The target was a PEBP family protein from Candidatus Berkelbacteria.

Target sequence: MKLVSSDFQNNGELPAKFTCDGEGIWPNLQWSEFPAETKSFTFYLYDPDAPSGNFIHWFLINIPKEIVEIKSDEKPTCDELSNSSGKVGWYPPCPPSGKHRYVFEIFALSVEKLNISEIKNKTDLSSYILDSAQIIGLYQRK

The site consisted almost entirely of loops, taking in C20 to G24, P51, S85, Y91, P92, C94 to S97, R141 and K142, with F55 contributed by a strand. The binder was a nanobody (VHH) of 114 residues.

Starting sequence: QVQLVESGGGLVQAGGSLRLSCAASGSLEDFYMTGWYRQAPGKQRELVAAIMSYGGTYYADSVKGRFTLSRDNAKNTVYLQMNSLKPEDTAVYYCNVPSHGSYWGQGTQVTVSS

Predicted starting complex, target first:
Amino acid sequence: MKLVSSDFQNNGELPAKFTCDGEGIWPNLQWSEFPAETKSFTFYLYDPDAPSGNFIHWFLINIPKEIVEIKSDEKPTCDELSNSSGKVGWYPPCPPSGKHRYVFEIFALSVEKLNISEIKNKTDLSSYILDSAQIIGLYQRK
Amino acid sequence: QVQLVESGGGLVQAGGSLRLSCAASGSLEDFYMTGWYRQAPGKQRELVAAIMSYGGTYYADSVKGRFTLSRDNAKNTVYLQMNSLKPEDTAVYYCNVPSHGSYWGQGTQVTVSS
Repeated sequence: MKLVSSDFQNNGELPAKFTCDGEGIWPNLQWSEFPAETKSFTFYLYDPDAPSGNFIHWFLINIPKEIVEIKSDEKPTCDELSNSSGKVGWYPPCPPSGKHRYVFEIFALSVEKLNISEIKNKTDLSSYILDSAQIIGLYQRK
Repeated sequence: QVQLVESGGGLVQAGGSLRLSCAASGSLEDFYMTGWYRQAPGKQRELVAAIMSYGGTYYADSVKGRFTLSRDNAKNTVYLQMNSLKPEDTAVYYCNVPSHGSYWGQGTQVTVSS
């Protein structure tokens, strides 16, 4: 499985337009080379370098198997779960200090639908994961 | 656009206290973070403390336990309570909110005498 962006390279700098210092929109993300038995996708963005640890910025489940792209600033068909701010949806990168890793992850799942009430973290997906990929953006506020 | 005005600086003896205010012309809840920065002569500007939109706070190691952030959303104001001040806290203190173009205040001078 592969995950790429037209907006940044893996382990490259995340442009400010995708952060609290810019427009605060999300970048383009595209995935490919996933198992043929894939029934749905889950998308997960987190910051392992956050002071609180593992801050969830965006958590999308139940992405239809026909969808292989998240276009910049266009939400795909999905169910959005809570980010670590306690709100549903996208929370842009906004590190208070230092250079943080923003880990964009895509999971190919063996099931068409997850029960929203049963999913709180990516660890709740483990029995359904067929394959996964990630891309890392780096960002430090100037 | 938003305007930020810092106040509350001054001259204080080591061990003393000051309270800085950052008053905004608009709602601070519209920004993901409000940060206090400082710049001493000949040094780079550094983050001192930040309050996130969801209420989380961050403090630089040099000020932890001595400085406290608070926010009054009704007054669109963020406060920095500075206790146990040291000469190395001497700097111009700036308020900032992240945005396209980034908004900064004019700064307020804090001078801590030994």

All structures and binding outcomes here were computed predictions, and none was measured in an experiment. Residues were numbered sequentially along each chain, without an antibody numbering scheme.

In the starting nanobody, CDR1 placed Y32 against target C20, Y91, P92 and C94, and M33 against target C94, P96 and R141. CDR2 contributed M52, Y54 and Y58, while CDR3 contributed N96, P98 and H100. Framework residues Y37 and L47 also reached the target. In each round a script edited the baseline, meaning the best design so far.

## Round 1: M52F and S99L

Together, M52F in CDR2 and S99L in CDR3 were predicted to be strongly damaging. Binder M52 had rested on target C94, while S99 had only grazed target C20, D21 and G22. Both edits added hydrophobic bulk, and the variant could not be placed reliably on the target, so neither could be singled out.

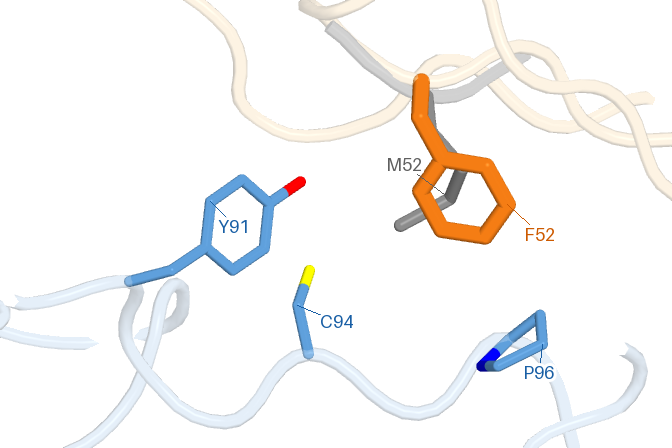
M52F beside target Y91, C94 and P96, with the old side chain in gray, the new one in orange and target residues in blue. Here and below, any dashes link polar atoms that lie close in one sampled model; the text goes by what most predictions agree on, which may be fewer bonds.

## Round 2: M52F

On its own, M52F was also predicted to be strongly damaging. A flexible methionine lying against target C94 became a rigid ring, and no dependable binding mode emerged. This edit was therefore enough to disrupt the starting design, perhaps because the ring could not be accommodated among the side chains then surrounding it.

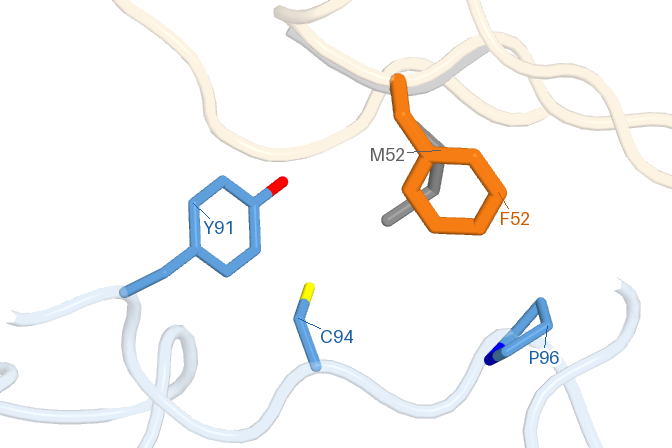
M52F with target Y91, C94 and P96.

## Round 3: E29S

The CDR1 edit E29S was predicted to be tolerated, with essentially no change. Neither glutamate nor serine kept a consistent contact with the target, which probably explained why removing the charge mattered so little. The edit was not carried forward.

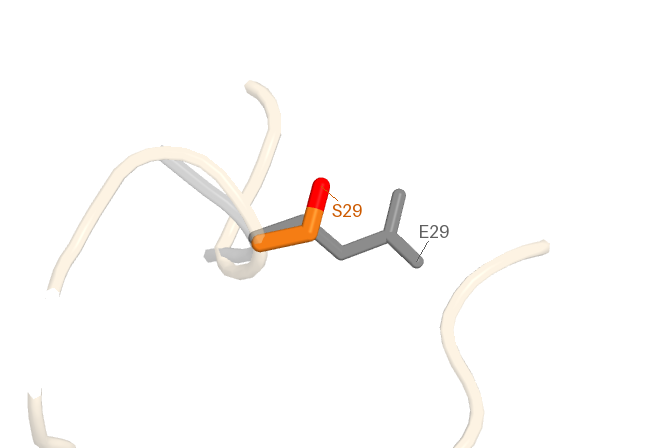
E29S, with no target residue near enough to be drawn.

## Round 4: Y32F and Y54F

Combining Y32F in CDR1 with Y54F in CDR2 was predicted to be severely damaging. Binder Y32 had covered target C20, Y91, P92 and C94, and Y54 had lain against target F55, S85 and Y91. Both rings remained, yet the complex became uncertain. At least one of the two hydroxyls apparently mattered in this background, although neither had shown a hydrogen bond to the target.

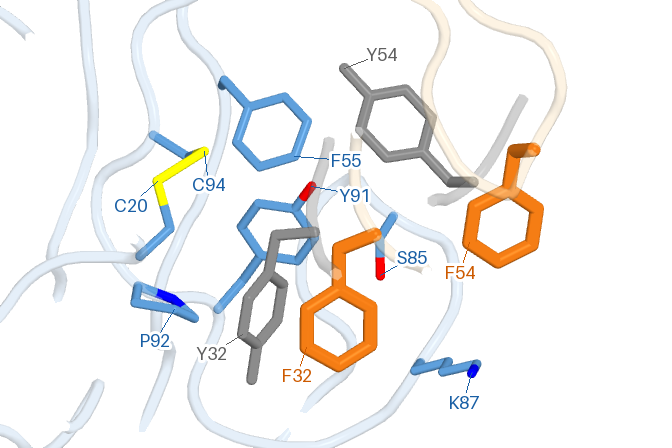
Y32F and Y54F overlaid on the baseline pose, near target C20, F55, S85, Y91, P92 and C94.

## Round 5: S53M and H100T

S53M in CDR2 and H100T in CDR3 were predicted to be damaging as a pair. Methionine at binder position 53 only brushed target Y91, as serine had. Binder H100 had packed against target G22, whereas the shorter threonine merely skimmed D21, G22 and E23. Looser contact with that loop was a plausible cause, but the edits were not separated.

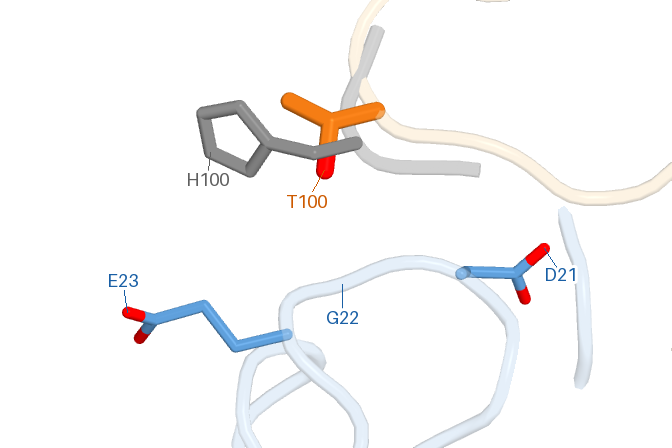
H100T next to target D21, G22 and E23.

## Round 6: Y54Q and S99A

This round paired Y54Q with S99A and was predicted to be strongly damaging. Glutamine removed the binder ring that had met target F55, S85 and Y91, while alanine replaced a serine only lightly touching the target's C20 to G22 stretch. No reliable pose remained. Losing the aromatic packing seemed the likelier cause, though S99A could have contributed.

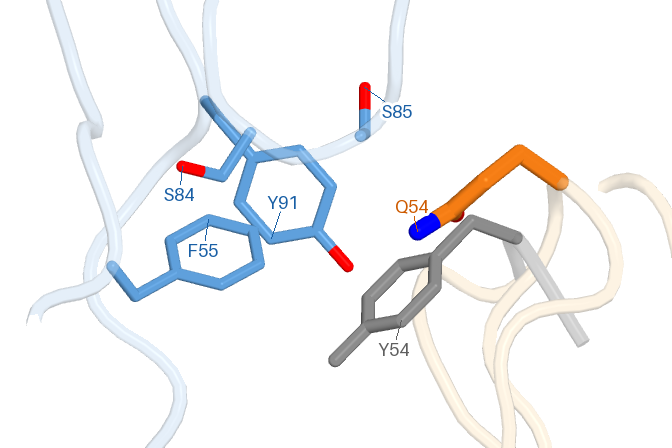
Y54Q with target F55, S84, S85 and Y91.

## Round 7: M52L

M52L was predicted to be damaging. Where the binder's methionine had packed against target C94, leucine scarcely reached it. Leucine is similarly hydrophobic but shorter and branched, so shape appeared to matter at this CDR2 position, beyond hydrophobicity alone.

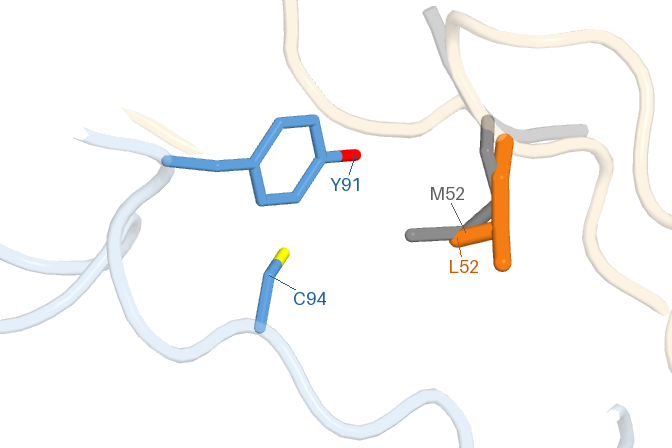
M52L beside target Y91 and C94.

## Round 8: S53R and P98D

Introducing S53R in CDR2 and P98D in CDR3 was predicted to be severely damaging. Binder S53 had sat at the edge of target Y91, and P98 had lain against target C20 and R141. Aspartate might in principle have paired with that arginine, but the variant had no credible placement. A negative charge near target D21, or a long cationic side chain beside target Y91, could have been responsible.

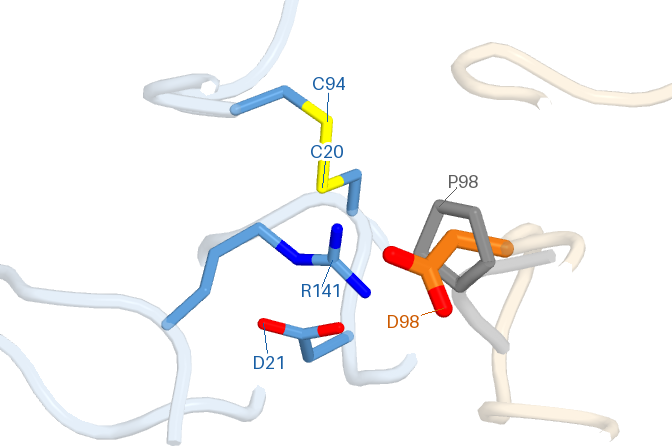
P98D overlaid on the baseline pose, with target C20, D21, C94 and R141.

## Round 9: S53A and Y54N

The neighbouring CDR2 edits S53A and Y54N were predicted to be strongly damaging. Alanine removed a hydroxyl near target Y91, asparagine replaced the ring facing target F55, S85 and Y91, and the binding mode became uncertain. Like round 6, this suggested that an amide was a poor match for that aromatic patch, although both rounds included a second edit.

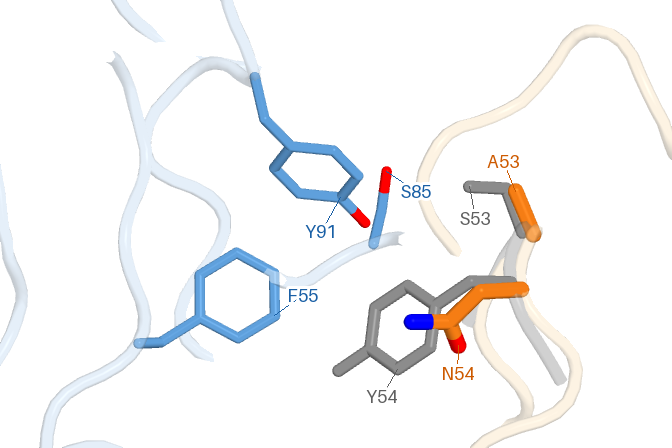
S53A and Y54N superimposed on the baseline pose, near target F55, S85 and Y91.

## Round 10: S53T and Y54F

With S53T and Y54F, the predicted effect was strongly damaging. Threonine added a methyl group near target Y91, and phenylalanine kept the ring that had faced target F55, S85 and Y91. Despite such conservative changes, no trustworthy complex emerged, and the old contacts did not explain why. The starting design remained the baseline.

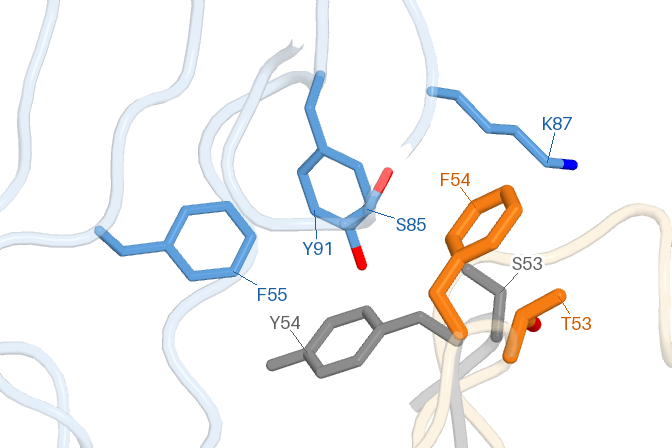
S53T and Y54F laid onto the baseline pose, with target F55, S85 and Y91.

## Round 11: S53D and Y54F

S53D combined with Y54F was predicted to be advantageous, and both edits entered the baseline. Where serine had only grazed target Y91, binder D53 packed against it and formed a hydrogen bond. Binder F54 retained the contacts with target F55, S85 and Y91. Elsewhere, binder Y58 gained packing against target P51 but lost its packing and hydrogen bond with target S97.

This variant differed from that of round 10 only at position 53, so aspartate was clearly favored over threonine alongside F54. A carboxylate is a good acceptor for a tyrosine hydroxyl, and the new bond may have anchored CDR2. Whether Y54F itself helped remained unknown.

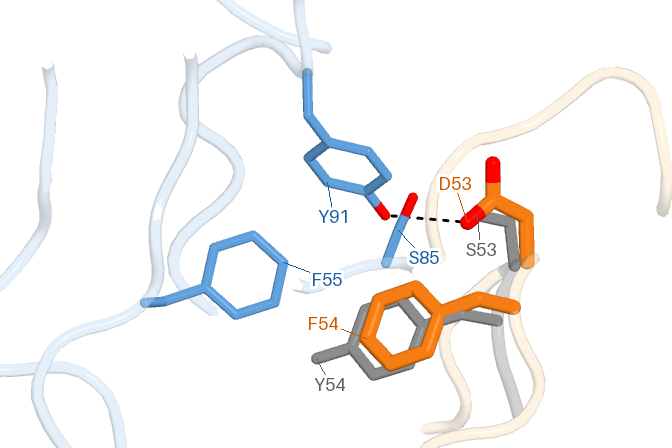
S53D and Y54F beside target F55, S85 and Y91.

## Round 12: P98Y and H100S

Two CDR3 edits, P98Y and H100S, were predicted to be severely damaging. In the new baseline, binder P98 lay against target C20, D21 and R141, while H100 touched target E23 and shared a backbone hydrogen bond with target D21. The variant could not be positioned with confidence. Tyrosine may have crowded the space at 98, although losing the histidine's packing could also have mattered.

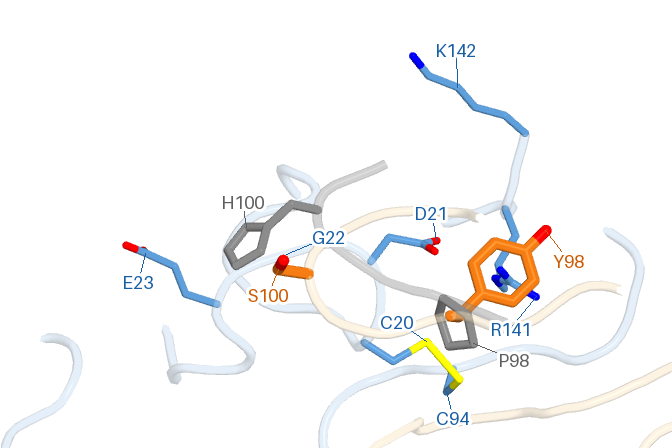
P98Y and H100S overlaid on the baseline pose, near target C20 to E23, C94, R141 and K142.

## Round 13: P98A

The single edit P98A was predicted to be advantageous and was carried forward. Binder A98 kept the contact with target C20 but gave up those with D21 and R141. Meanwhile, binder H100 gained a backbone-to-backbone hydrogen bond with target C20, and binder Y58 left target P51 to recover its packing and hydrogen bond with target S97.

Alanine is small and lacks proline's constraining ring, which may have let CDR3 settle more closely against the target loop. The benefit seemed to lie in how neighbouring residues sat, since the edited one touched less of the target.

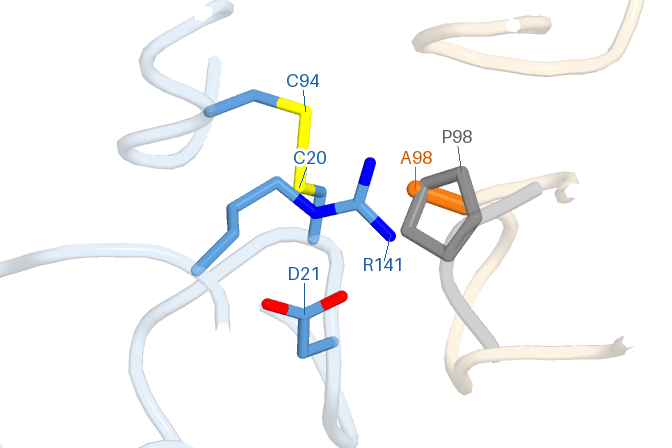
P98A with target C20, D21, C94 and R141.

## Round 14: Y32F

Tested alone, Y32F was predicted to be damaging. Binder F32 still packed against target C20, Y91 and P92, and added a backbone hydrogen bond to Y91. Binder Y37 gained hydrogen bonds to target R141 and the backbone of target P96, while binder Y58 shifted its packing from target S97 to P51. These contacts did not explain the decline, but the isolated edit indicated that the hydroxyl at 32 was worth keeping.

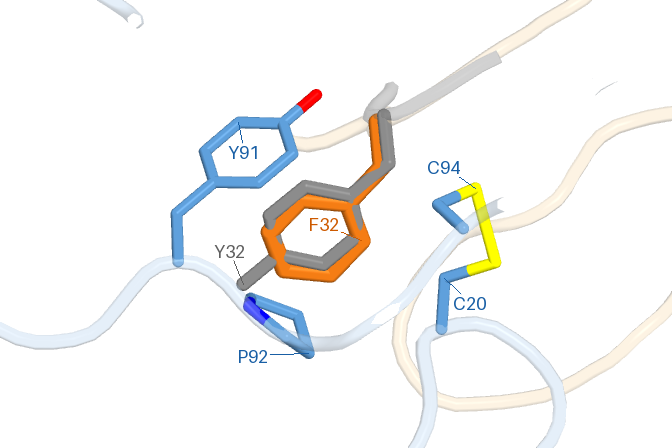
Y32F among target C20, Y91, P92 and C94.

## Round 15: Y58L

In CDR2, Y58L was predicted to be damaging. The tyrosine had lain against target P96 and S97 and hydrogen-bonded to S97, whereas leucine touched target P51 and P96 and had no polar group to offer. Binder M52 also lost its packing against target C94. New hydrogen bonds from binder Y37 to target P96 and R141, and between the backbones of binder S102 and target D21, apparently did not compensate.

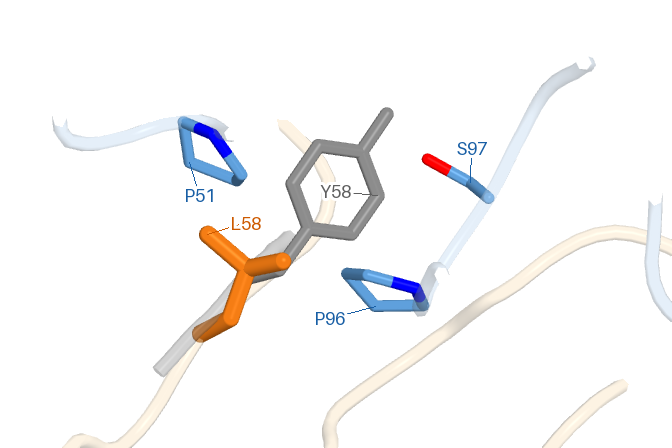
Y58L near target P51, P96 and S97.

## Round 16: D53F and G101Y

D53F in CDR2 with G101Y in CDR3 was predicted to be strongly damaging. The first edit removed the carboxylate bonded to target Y91. The second placed a large ring on a glycine whose backbone had bonded to that of target C20. Either could have accounted for the lack of a reliable pose, and the baseline from round 13 stood.

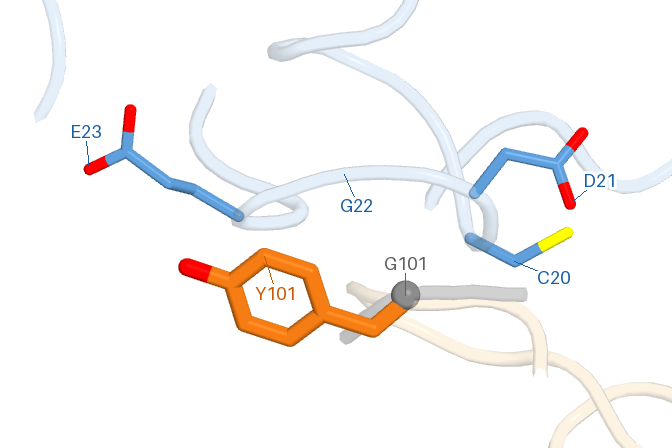
G101Y superimposed on the baseline pose, beside target C20, D21, G22 and E23.

## Round 17: M33L and M52F

Made together, M33L in CDR1 and M52F in CDR2 were predicted to be advantageous, and both joined the baseline. Binder L33 preserved methionine's contacts with target C94, P96 and R141. Binder F52 packed against target P96 in place of C94, and binder Y32 gained a backbone hydrogen bond to target Y91.

Aromatic rings often pack well against proline, yet M52F had been strongly damaging in round 2. The shorter leucine at 33 may have made room for the ring. However, the baseline had also acquired S53D, Y54F and P98A, so the reversal could not be assigned to M33L alone.

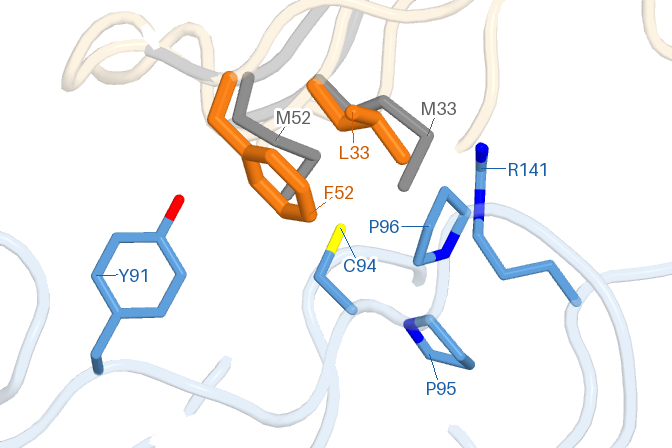
M33L and M52F with target Y91, C94, P95, P96 and R141.

## Round 18: Y32I

The CDR1 edit Y32I was predicted to be severely damaging and was not kept. Tyrosine had spanned target C20, Y91 and P92, with its backbone bonded to Y91. With isoleucine, the nanobody adopted a different pose in which I32 met target I56 and F59. The broad, flat ring probably helped hold the original orientation in a way that a branched aliphatic side chain could not.

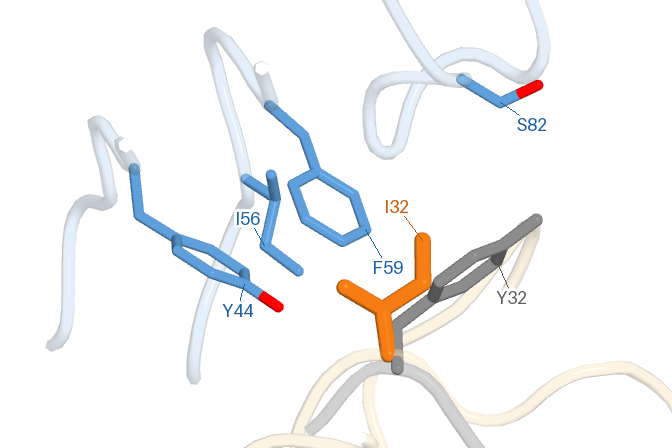
Y32I with the old binder laid onto the variant's pose, near target Y44, I56, F59 and S82.

## The resulting design

The best design came from round 17 and carried M33L, M52F, S53D, Y54F and P98A. Together these edits were predicted to be strongly advantageous over the start, and the interface was modelled with confidence.

Final sequence: QVQLVESGGGLVQAGGSLRLSCAASGSLEDFYLTGWYRQAPGKQRELVAAIFDFGGTYYADSVKGRFTLSRDNAKNTVYLQMNSLKPEDTAVYYCNVASHGSYWGQGTQVTVSS

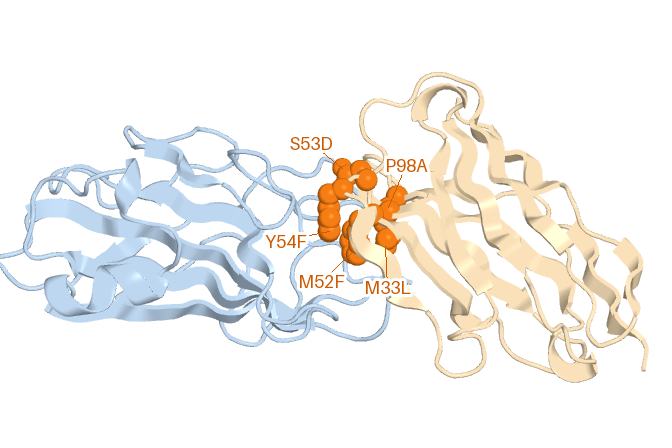
The whole final complex, with the target in pale blue, the binder in pale orange and side chains that differ from the start as orange spheres.

## What the target favored

The predictions favored aromatic and polar contacts around target Y91. Binder position 32 did best as tyrosine, lying across target C20, Y91 and P92. Aspartate at 53 supplied a hydrogen bond to target Y91, and an aromatic ring at 54 covered target F55, S85 and Y91.

Around target P96, they favored a hydrophobic cluster of binder L33, L47, F52 and Y58, with Y58 also bonding to target S97. F52 was favorable only in the company of L33 and the earlier retained edits. In CDR3, the preferred arrangement had a small alanine at 98, N96 bonded to target R141, and the backbones of H100 and G101 bonded to that of target C20. Binder H100 also bonded to the backbone of target E23.

The clearest things to avoid were phenylalanine or isoleucine at binder position 32, leucine at 58, and leucine or phenylalanine at 52 in an otherwise unchanged starting design. Amides at 54, bulky residues at 53, tyrosine or aspartate at 98, small polar residues at 100 and tyrosine at 101 were also disfavored in the predictions, though each was seen only alongside another edit.